Student: The target is a DUF4189 domain-containing protein from Microcoleaceae. What surface does the antibody Fv cover?

Tutor: A patch of strands, with neighbouring helices and loops. Every structure and binding outcome here comes from computation rather than measurement.

Student: The target sequence is: MKTISFFSLVIGTSTTVFLATPAFADWAAIAYSRTSGRHGAVAERSTSQEAAKSAINTCGKADCEVIAIDNTACIAVAADRNGTVGAASHPKWASDAAKMAVSNCNRTAKGYCQVISSICSNGGSSR

The starting Fv is: VH: DVQLQESGPGLVKPSQSLSLTCTVTGYPKQYIDVENWIRQFPGNELEWMGYITLSGSAAYNPSLKSRISITRDTSKNQFFLQLNPVTTEDTATYYCARSGIIPFMFGYWGQGTLVTVSA VL: DIKMTQSPSLMSASPGEKVTMTCSASSSRGLQYWYQQKPRSSPKPWIYLASLLNSGVPARFSGSGSGTSYSLTISSMEAEDAATYYCQQGDKKSSTFGAGTKLEIK

The two are predicted to dock like this:
């Protein structure tokens, strides 16, 4: 689906129809702090670097690190209280990514992993 | 915590098969293991060769696709590289490396093993 | 196919000098990384996702860039920073390394 964007300014000018822009804002990222349990999740960013920085900034702790990043799928992160993390992606559904992230996390942890966040590359929270 | 160690013969003759083993010890606090082979030629150029996932799905650099096989034995925490046939141009230091949740972020590397292909 | 071009191939710097090396990629859709390698050692992850320092990397290092153009900067050269630096980009199916920049201490 092509995105049409408007660049025209408001005062004294015509509205410009933005033609044929690719989906340039499709990066999503999730950052997590293993010490505090805080997270940051962002979507619809134009670059992977912007998504990663924004996720870390939203996470808001010195030990925040990007755990998942993608531009074509839904991503999810799960963790237990001991700092074990898991992640997953799913092409369509944030809820399925979340289930897979918990399963992946529990393969290392003692079975108490919970979803931290899920988000899709085209925006929005879990389904 | 996680260590990777390459093993196998250091000398292989042209037209024969190169077989290497990577043994993984230790456990990360992070589940999702994608095991990779990467080689470094005598001129220091690095080439990603391929990976295998925990489920056994493998992917290969297209330049190697007809000659490479990567397999694993999860019961021994080992994964394997076969390259067949080899030529002198396959002389390189071979690394196993682990990427995790973030694709192709090679966070853990073995020490590397030199393989010389020579008559 | 991702093609990576690193520049320069070789450079020298005195202690305290600012160092900048560059990497360009033929694709703007990949994830970009930097590795440090010293003689007789395997590459070490150094900078990930273009700009995030790996654990233990000194704060004098920084990475920047997006799309097809990236750089690694050392704000003040130290002798221990002498090494070869590789950029790398991966997409969903493959990964490619640059040819490396060898950084020497004067």
């Amino acid at each position: 689906m092509k995105t049409i964007s408007f660049f025209s300014l408001v005062i004294g000018t015509s509205t410009t129809v933005f033609l044929a822009t690719p989906a340039f804002a499709d990066w999503a990222a999730i950052a997590y702090s293993r010490t505090s349990g805080r997270h940051g999740a962002v979507a619809e960013r134009s670059t992977s670097q912007e998504a990663a920085k924004s996720a870390i900034n939203t996470c808001g702790k010195a030990d925040c690190e990007v755990i998942a990043i993608d531009n074509t799928a839904c991503i999810a992160v799960a963790a237990d209280r001991n700092g074990t993390v898991g992640a997953a992606s799913h092409p369509k559904w944030a809820s399925d990514a979340a289930k897979m992230a918990v399963s992946n996390c529990n393969r290392t942890a003692k079975g108490y992993c919970q979803v931290i966040s899920s988000i899709c590359s085209n925006g929005g929270s879990s389904r | 915590d996680v260590q990777l160690q390459e093993s196998g013969p250091g000398l292989v003759k042209p037209s024969q098969s190169l077989s290497l083993t990577c043994t993984v010890t230790g456990y990360p606090k992070q589940y999702i293991d994608v095991e990779n082979w990467i080689r470094q030629f005598p001129g220091n150029e690095l080439e990603w060769m391929g990976y295998i996932t925990l489920s056994g799905s493998a992917a290969y650099n297209p330049s190697l696709k007809s000659r490479i096989s990567i397999t694993r034995d999860t019961s021994k925490n080992q994964f394997f590289l076969q390259l067949n046939p080899v030529t002198t141009e396959d002389t390189a230091t071979y690394y196993c490396a682990r990427s995790g949740i973030i694709p192709f972020m090679f966070g853990y590397w073995g020490q590397g093993t030199l393989v010389t292909v020579s008559a | 196919d991702i093609k990576m071009t690193q520049s320069p191939s070789l450079m020298s710097a005195s202690p305290g000098e600012k160092v900048t090396m560059t990497c360009s990629a033929s694709s703007s859709r990949g994830l970009q990384y930097w590795y440090q390698q010293k003689p007789r050692s395997s590459p070490k992850p150094w900078i990930y996702l273009a700009s995030l320092l790996n654990s233990g990397v000194p704060a004098r290092f920084s990475g920047s860039g997006s799309g097809t153009s990236y750089s690694l900067t050392i704000s003040s050269m130290e002798a221990e920073d002498a090494a070869t630096y590789y950029c790398q980009q991966g997409d969903k199916k493959s990964s490619t390394f640059g040819a490396g920049t060898k950084l020497e201490i004067k």

Numbering runs sequentially along each chain. H: and L: mark the heavy and light chains, and target residues have no prefix. Are H:Y31M, H:I32K and L:R29F predicted to harm or help the complex?

Tutor: To harm it greatly. H:Met31 still rests against Asn104 and Arg107, but loses the tyrosine's hydrogen bond to Arg107 and the backbone pairing with Val85. L:Phe29, being uncharged, gives up a salt bridge to Asp26. A new hydrogen bond from H:Lys32 to Ser89 apparently cannot compensate.

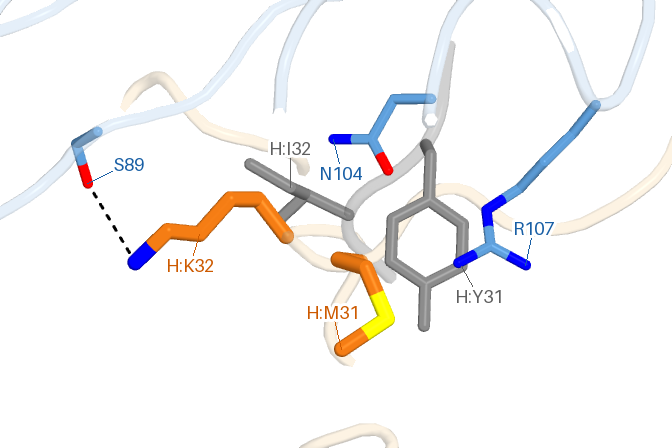
H:Y31M and H:I32K near Ser89, Asn104 and Arg107, with old side chains gray, new ones orange and target residues blue. Dashes in these pictures mark polar contacts in a single prediction; the description keeps to bonds found in a majority of the models.

Student: How does the variant with H:K29N, L:G30S and L:S51H fare against the running best?

Tutor: Far worse, in the prediction. H:Lys29, in CDR-H1, bonds to the backbones of Asn82 and Val85; asparagine holds neither, and H:Tyr31 also lets go of Val85. L:His51 gains contact with Lys53, while L:Ser30 changes little. I suspect the loosened CDR-H1.

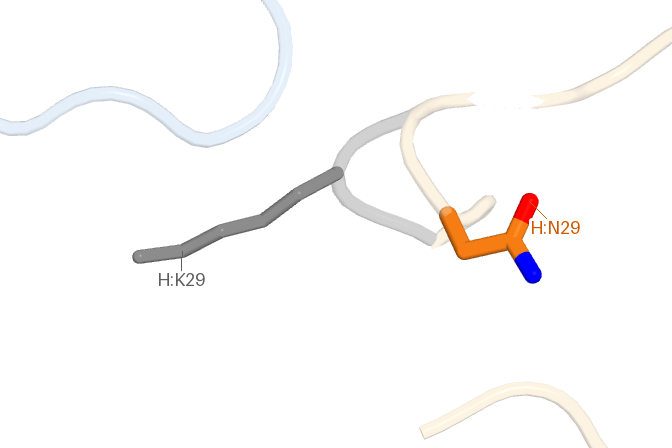
H:K29N, with no target residue near enough to draw.

Student: Are H:S55D and H:I101S bad news for binding?

Tutor: No, predicted binding rises, and this becomes the running best. In CDR-H3, H:Ile101 lies against Ala68 and Ala87. Serine keeps the Ala68 contact and pairs its backbone with Ile69, perhaps because a smaller side chain lets the loop approach the strand. L:Gly30 gains a bond to Ser48, though the Asp26 salt bridge goes. H:Asp55 has no lasting contact, but an indirect contribution remains possible.

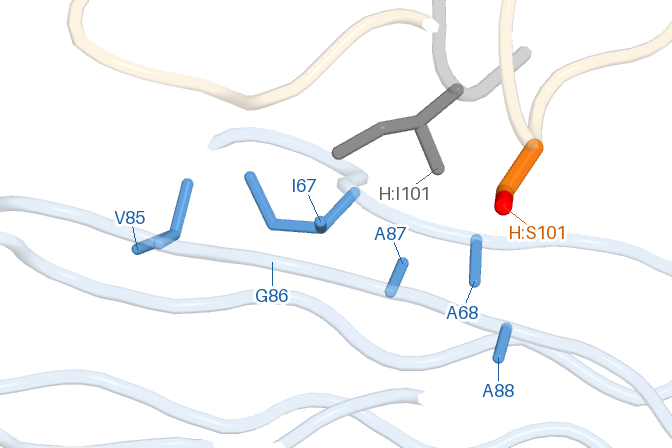
H:I101S beside Ile67, Ala68 and Ala87.

Student: Do H:I32Q, L:L31F and L:L52I harm or help?

Tutor: Neither; the prediction is roughly neutral, so the running best stands. L:Phe31 reaches Ile69 as well as Trp27, L:Ile52 trades Ile56 for Lys53, and H:Gln32 only grazes the target. The pose shifts, and both backbone pairings with Val85 give way to other hydrogen bonds. Gains and losses may cancel.

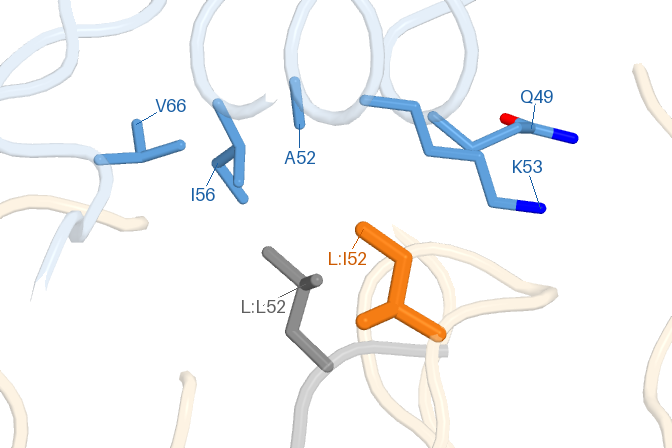
L:L52I near Ala52, Lys53 and Ile56.

Student: How do H:Q30R, L:G30A and L:Y48H compare with the running best?

Tutor: About equally in the model, and they are not kept. H:Arg30 loses the glutamine's snug contact with Val85, L:Ala30 loses the Ser48 bond, and L:His48 drops a faint contact. The returning Asp26 salt bridge and new bonds to Ile67 and Gln49 may offset that.

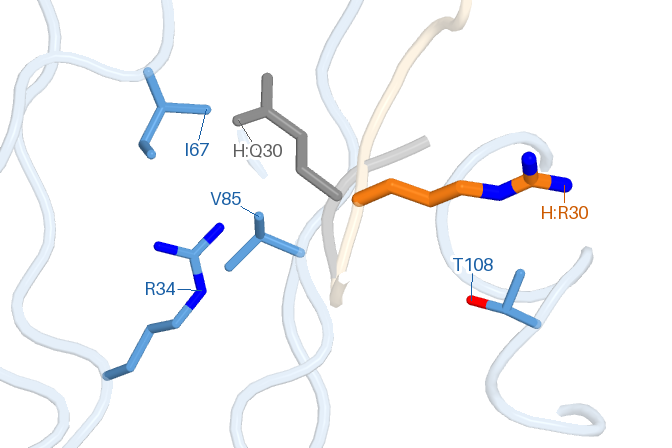
H:Q30R near Arg34, Val85 and Thr108.

Student: Any bad news from H:Y27R and H:I102R?

Tutor: Yes, predicted binding suffers badly. H:Ile102 sits against hydrophobic Val66 and Ile69, whereas arginine merely brushes Glu65 and Val66. H:Tyr27 only skims Thr108, but arginine there approaches Arg34, another positive charge. The pose shifts, and both repulsion and lost packing are plausible causes.

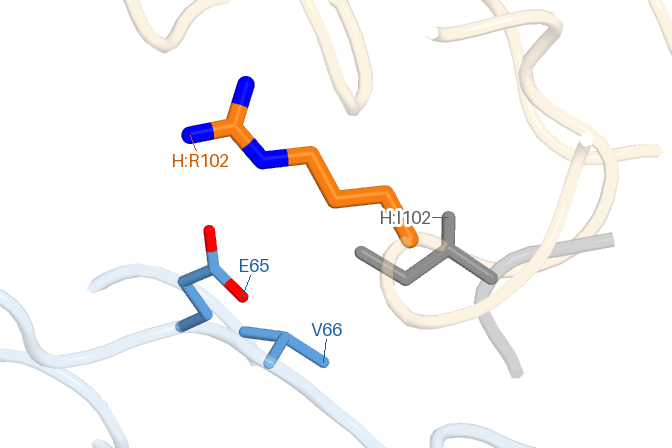
H:I102R beside Glu65 and Val66.

Student: Are H:Y31R and L:A50M harmful or helpful?

Tutor: Harmful, by prediction. H:Arg31 bonds to Thr108 but abandons the tyrosine's contacts with Val85, Asn104 and Arg107, and it too comes close to Arg34. L:Met50 touches Gln49 just as alanine does, so suspicion falls mainly on the arginine.

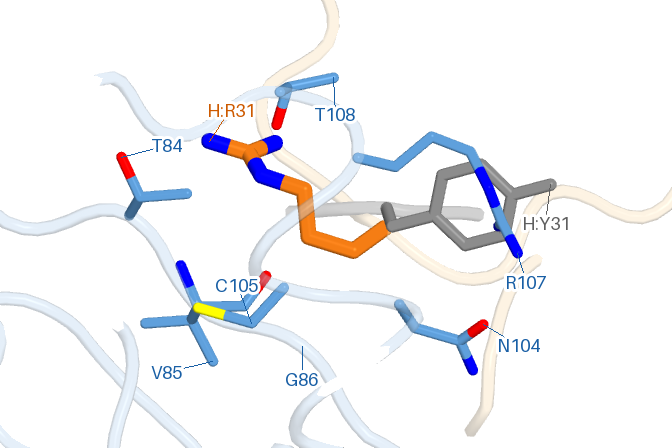
H:Y31R among Val85, Asn104, Arg107 and Thr108.

Student: How does the variant with H:K29I and H:Q30T fare?

Tutor: It is predicted to fare worse. H:Ile29 leans on Thr84 but loses the lysine's backbone bonds to Arg34 and Val85, and the shorter H:Thr30 scarcely reaches Val85. Two adjacent beta-branched residues may reshape the loop, at a cost that a new salt bridge from H:Asp33 to Arg107 does not cover.

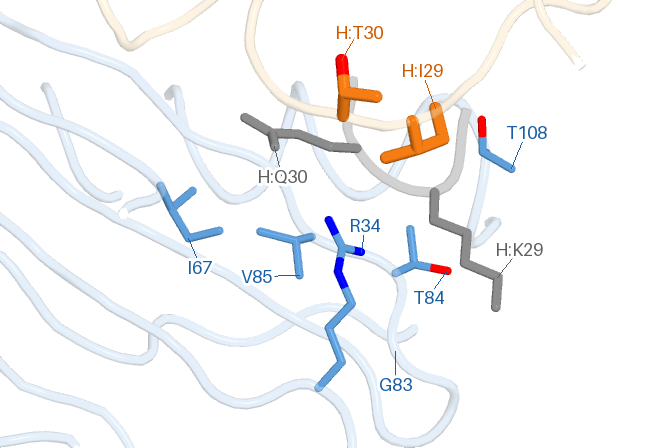
H:K29I and H:Q30T near Arg34, Thr84 and Val85.

Student: Do H:Y27L and L:S51R spell trouble?

Tutor: Yes, modelled binding falls. H:Leu27 loses the tyrosine's light touch on Thr108, while L:Arg51 reaches Gln49 where serine only grazes Lys53. Those changes explain little, but H:Lys29 and H:Gln30 also release Val85, so the tyrosine may help support the loop.

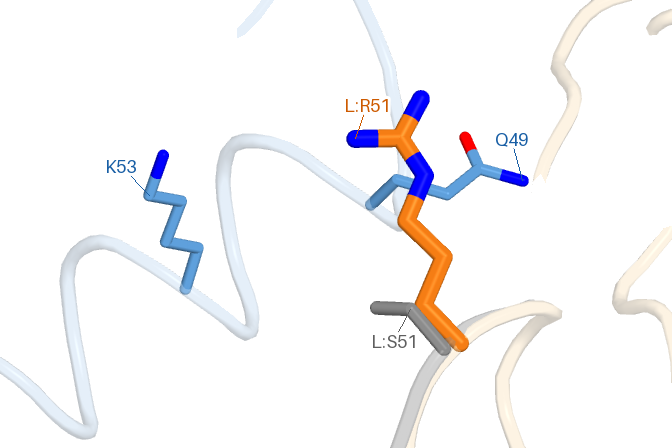
L:S51R near Gln49 and Lys53.

Student: Harm or help from H:Y31L and L:L49S?

Tutor: Severe predicted harm, and the model cannot place the binder reliably, so there are no new contacts to read. In the running best, H:Tyr31 meets Val85, Asn104 and Arg107, and L:Leu49 in CDR-L2 covers Ala52, Val66 and Ile69. A small polar serine seems ill suited to that hydrophobic patch, but either replacement could be responsible.

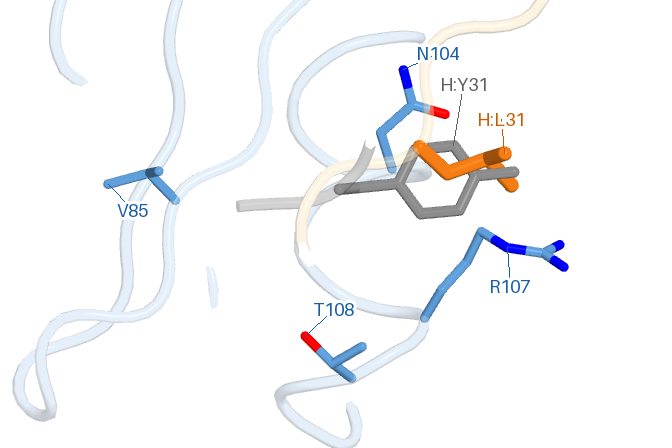
H:Y31L with Val85, Asn104, Arg107 and Thr108.

Student: How do H:Y31S and L:L52V measure up?

Tutor: Worse, as computed. H:Ser31 keeps the Val85 pairing and replaces the ring's packing with hydrogen bonds to the backbones of Val85, Asn104 and Cys105. L:Val52 still meets Ile56. Contacts elsewhere with Val85, Ala68 and Ser48 go while others form, leaving no clear explanation. Extra hydrogen bonds guarantee nothing.

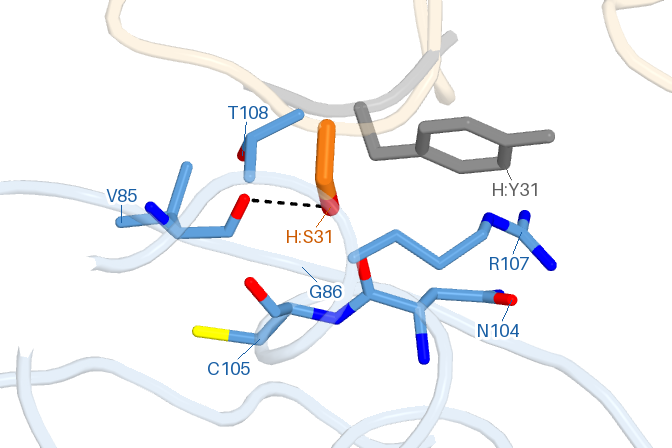
H:Y31S near Val85, Asn104, Cys105 and Thr108.

Student: Is the combination of H:I32Q, H:L54Y and L:G30D bad news?

Tutor: No, predicted binding improves, making this the running best. In CDR-L1, L:Asp30 keeps the glycine's bond to Ser48, adds more, and nestles against Trp27 and Thr47. A carboxylate is a good hydrogen-bond acceptor for the Ser48 end of that helix. H:Gln32 gains Ala88, while H:Tyr54 leaves Arg107 and skims Met100. The pose shifts and H:Lys29 loses its backbone bonds. The aspartate looks important, but it is not tested alone.

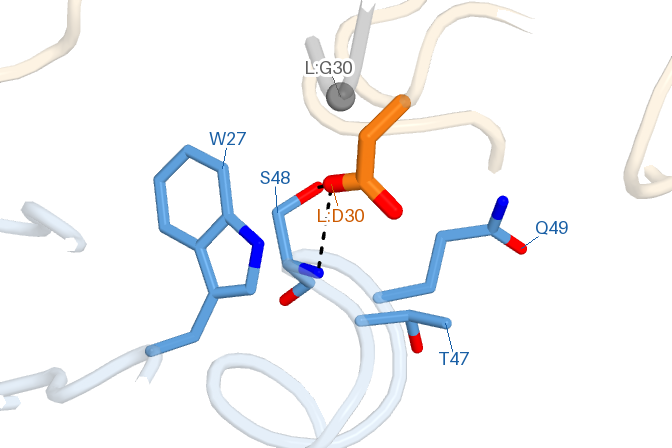
L:G30D beside Trp27, Thr47 and Ser48.

Student: Are H:Y31G and L:L31F harmful or helpful?

Tutor: Helpful, in the prediction, and both join the running best. H:Tyr31 has been lying against Met100 and Asn104; glycine instead bonds through its backbone to Val85 and Arg107. The pose shifts again, restoring the H:Lys29 bonds, though H:Ser101 loses its Ile69 pairing. L:Phe31 meets Trp27, as leucine does. Glycine's flexibility may let CDR-H1 settle in a way that even serine does not, but their partner replacements and backgrounds differ.

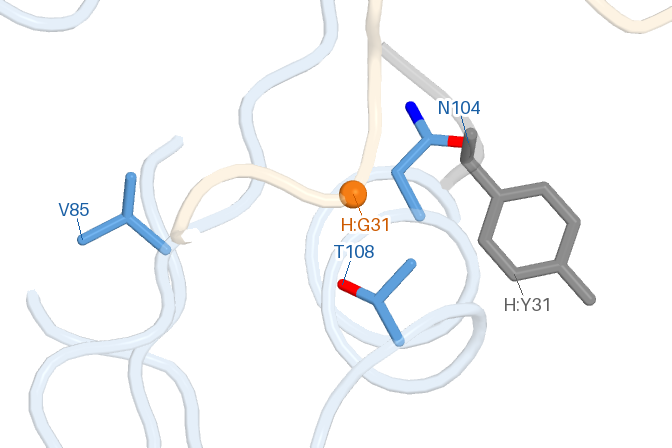
H:Y31G near Val85, Asn104 and Thr108.

Student: How does the variant with H:P28S, H:K29I and L:F31L fare?

Tutor: Worse, according to the model. H:Ser28 loses the proline's contact with Thr108, H:Ile29 loses the bonds to Arg34 and Val85, and H:Gly31 loses its backbone bonds too. L:Leu31 still touches Trp27, so a disturbed CDR-H1 is the likelier cause.

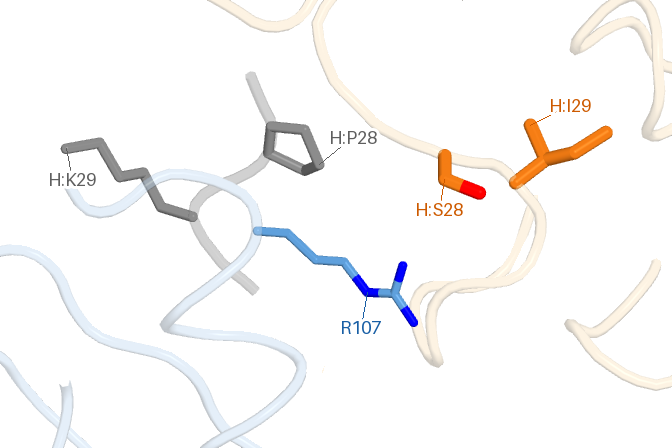
H:P28S and H:K29I, with Arg107 nearby.

Student: Which design comes out best overall?

Tutor: The one carrying H:Y31G, H:I32Q, H:L54Y, H:S55D, H:I101S, L:G30D and L:L31F. It is predicted to bind far better than the start, with a confidently modelled interface.

Its sequence is: VH: DVQLQESGPGLVKPSQSLSLTCTVTGYPKQGQDVENWIRQFPGNELEWMGYITYDGSAAYNPSLKSRISITRDTSKNQFFLQLNPVTTEDTATYYCARSGSIPFMFGYWGQGTLVTVSA VL: DIKMTQSPSLMSASPGEKVTMTCSASSSRDFQYWYQQKPRSSPKPWIYLASLLNSGVPARFSGSGSGTSYSLTISSMEAEDAATYYCQQGDKKSSTFGAGTKLEIK

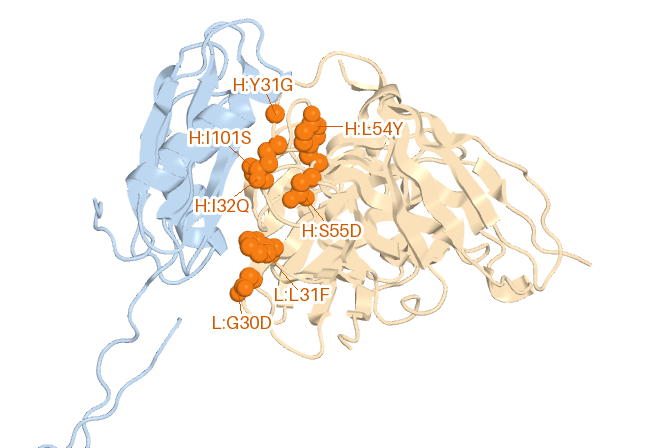
The final complex, with the target pale blue, the binder pale orange and side chains that differ from the start as orange spheres.

Student: So what does this target want from a binder?

Tutor: The predictions favor a CDR-H1 whose backbone pairs with Val85, here through H:Lys29 and H:Gly31, with H:Tyr27 and H:Pro28 against Thr108. They favor hydrophobic H:Ile102 and L:Leu49 over Val66 and Ile69, and small, polar H:Ser101 bonding to the Ile67 backbone. On the light chain, L:Asp30 bonds to Ser48 and joins aromatic L:Phe31 against Trp27, while L:Lys92 supplies a positive charge for Asp70.

They disfavor arginine at H:27 or H:31, near Arg34, charged or polar replacements over the hydrophobic patch, and asparagine or isoleucine at H:29. Since every variant combines replacements, these preferences for single positions remain inferences.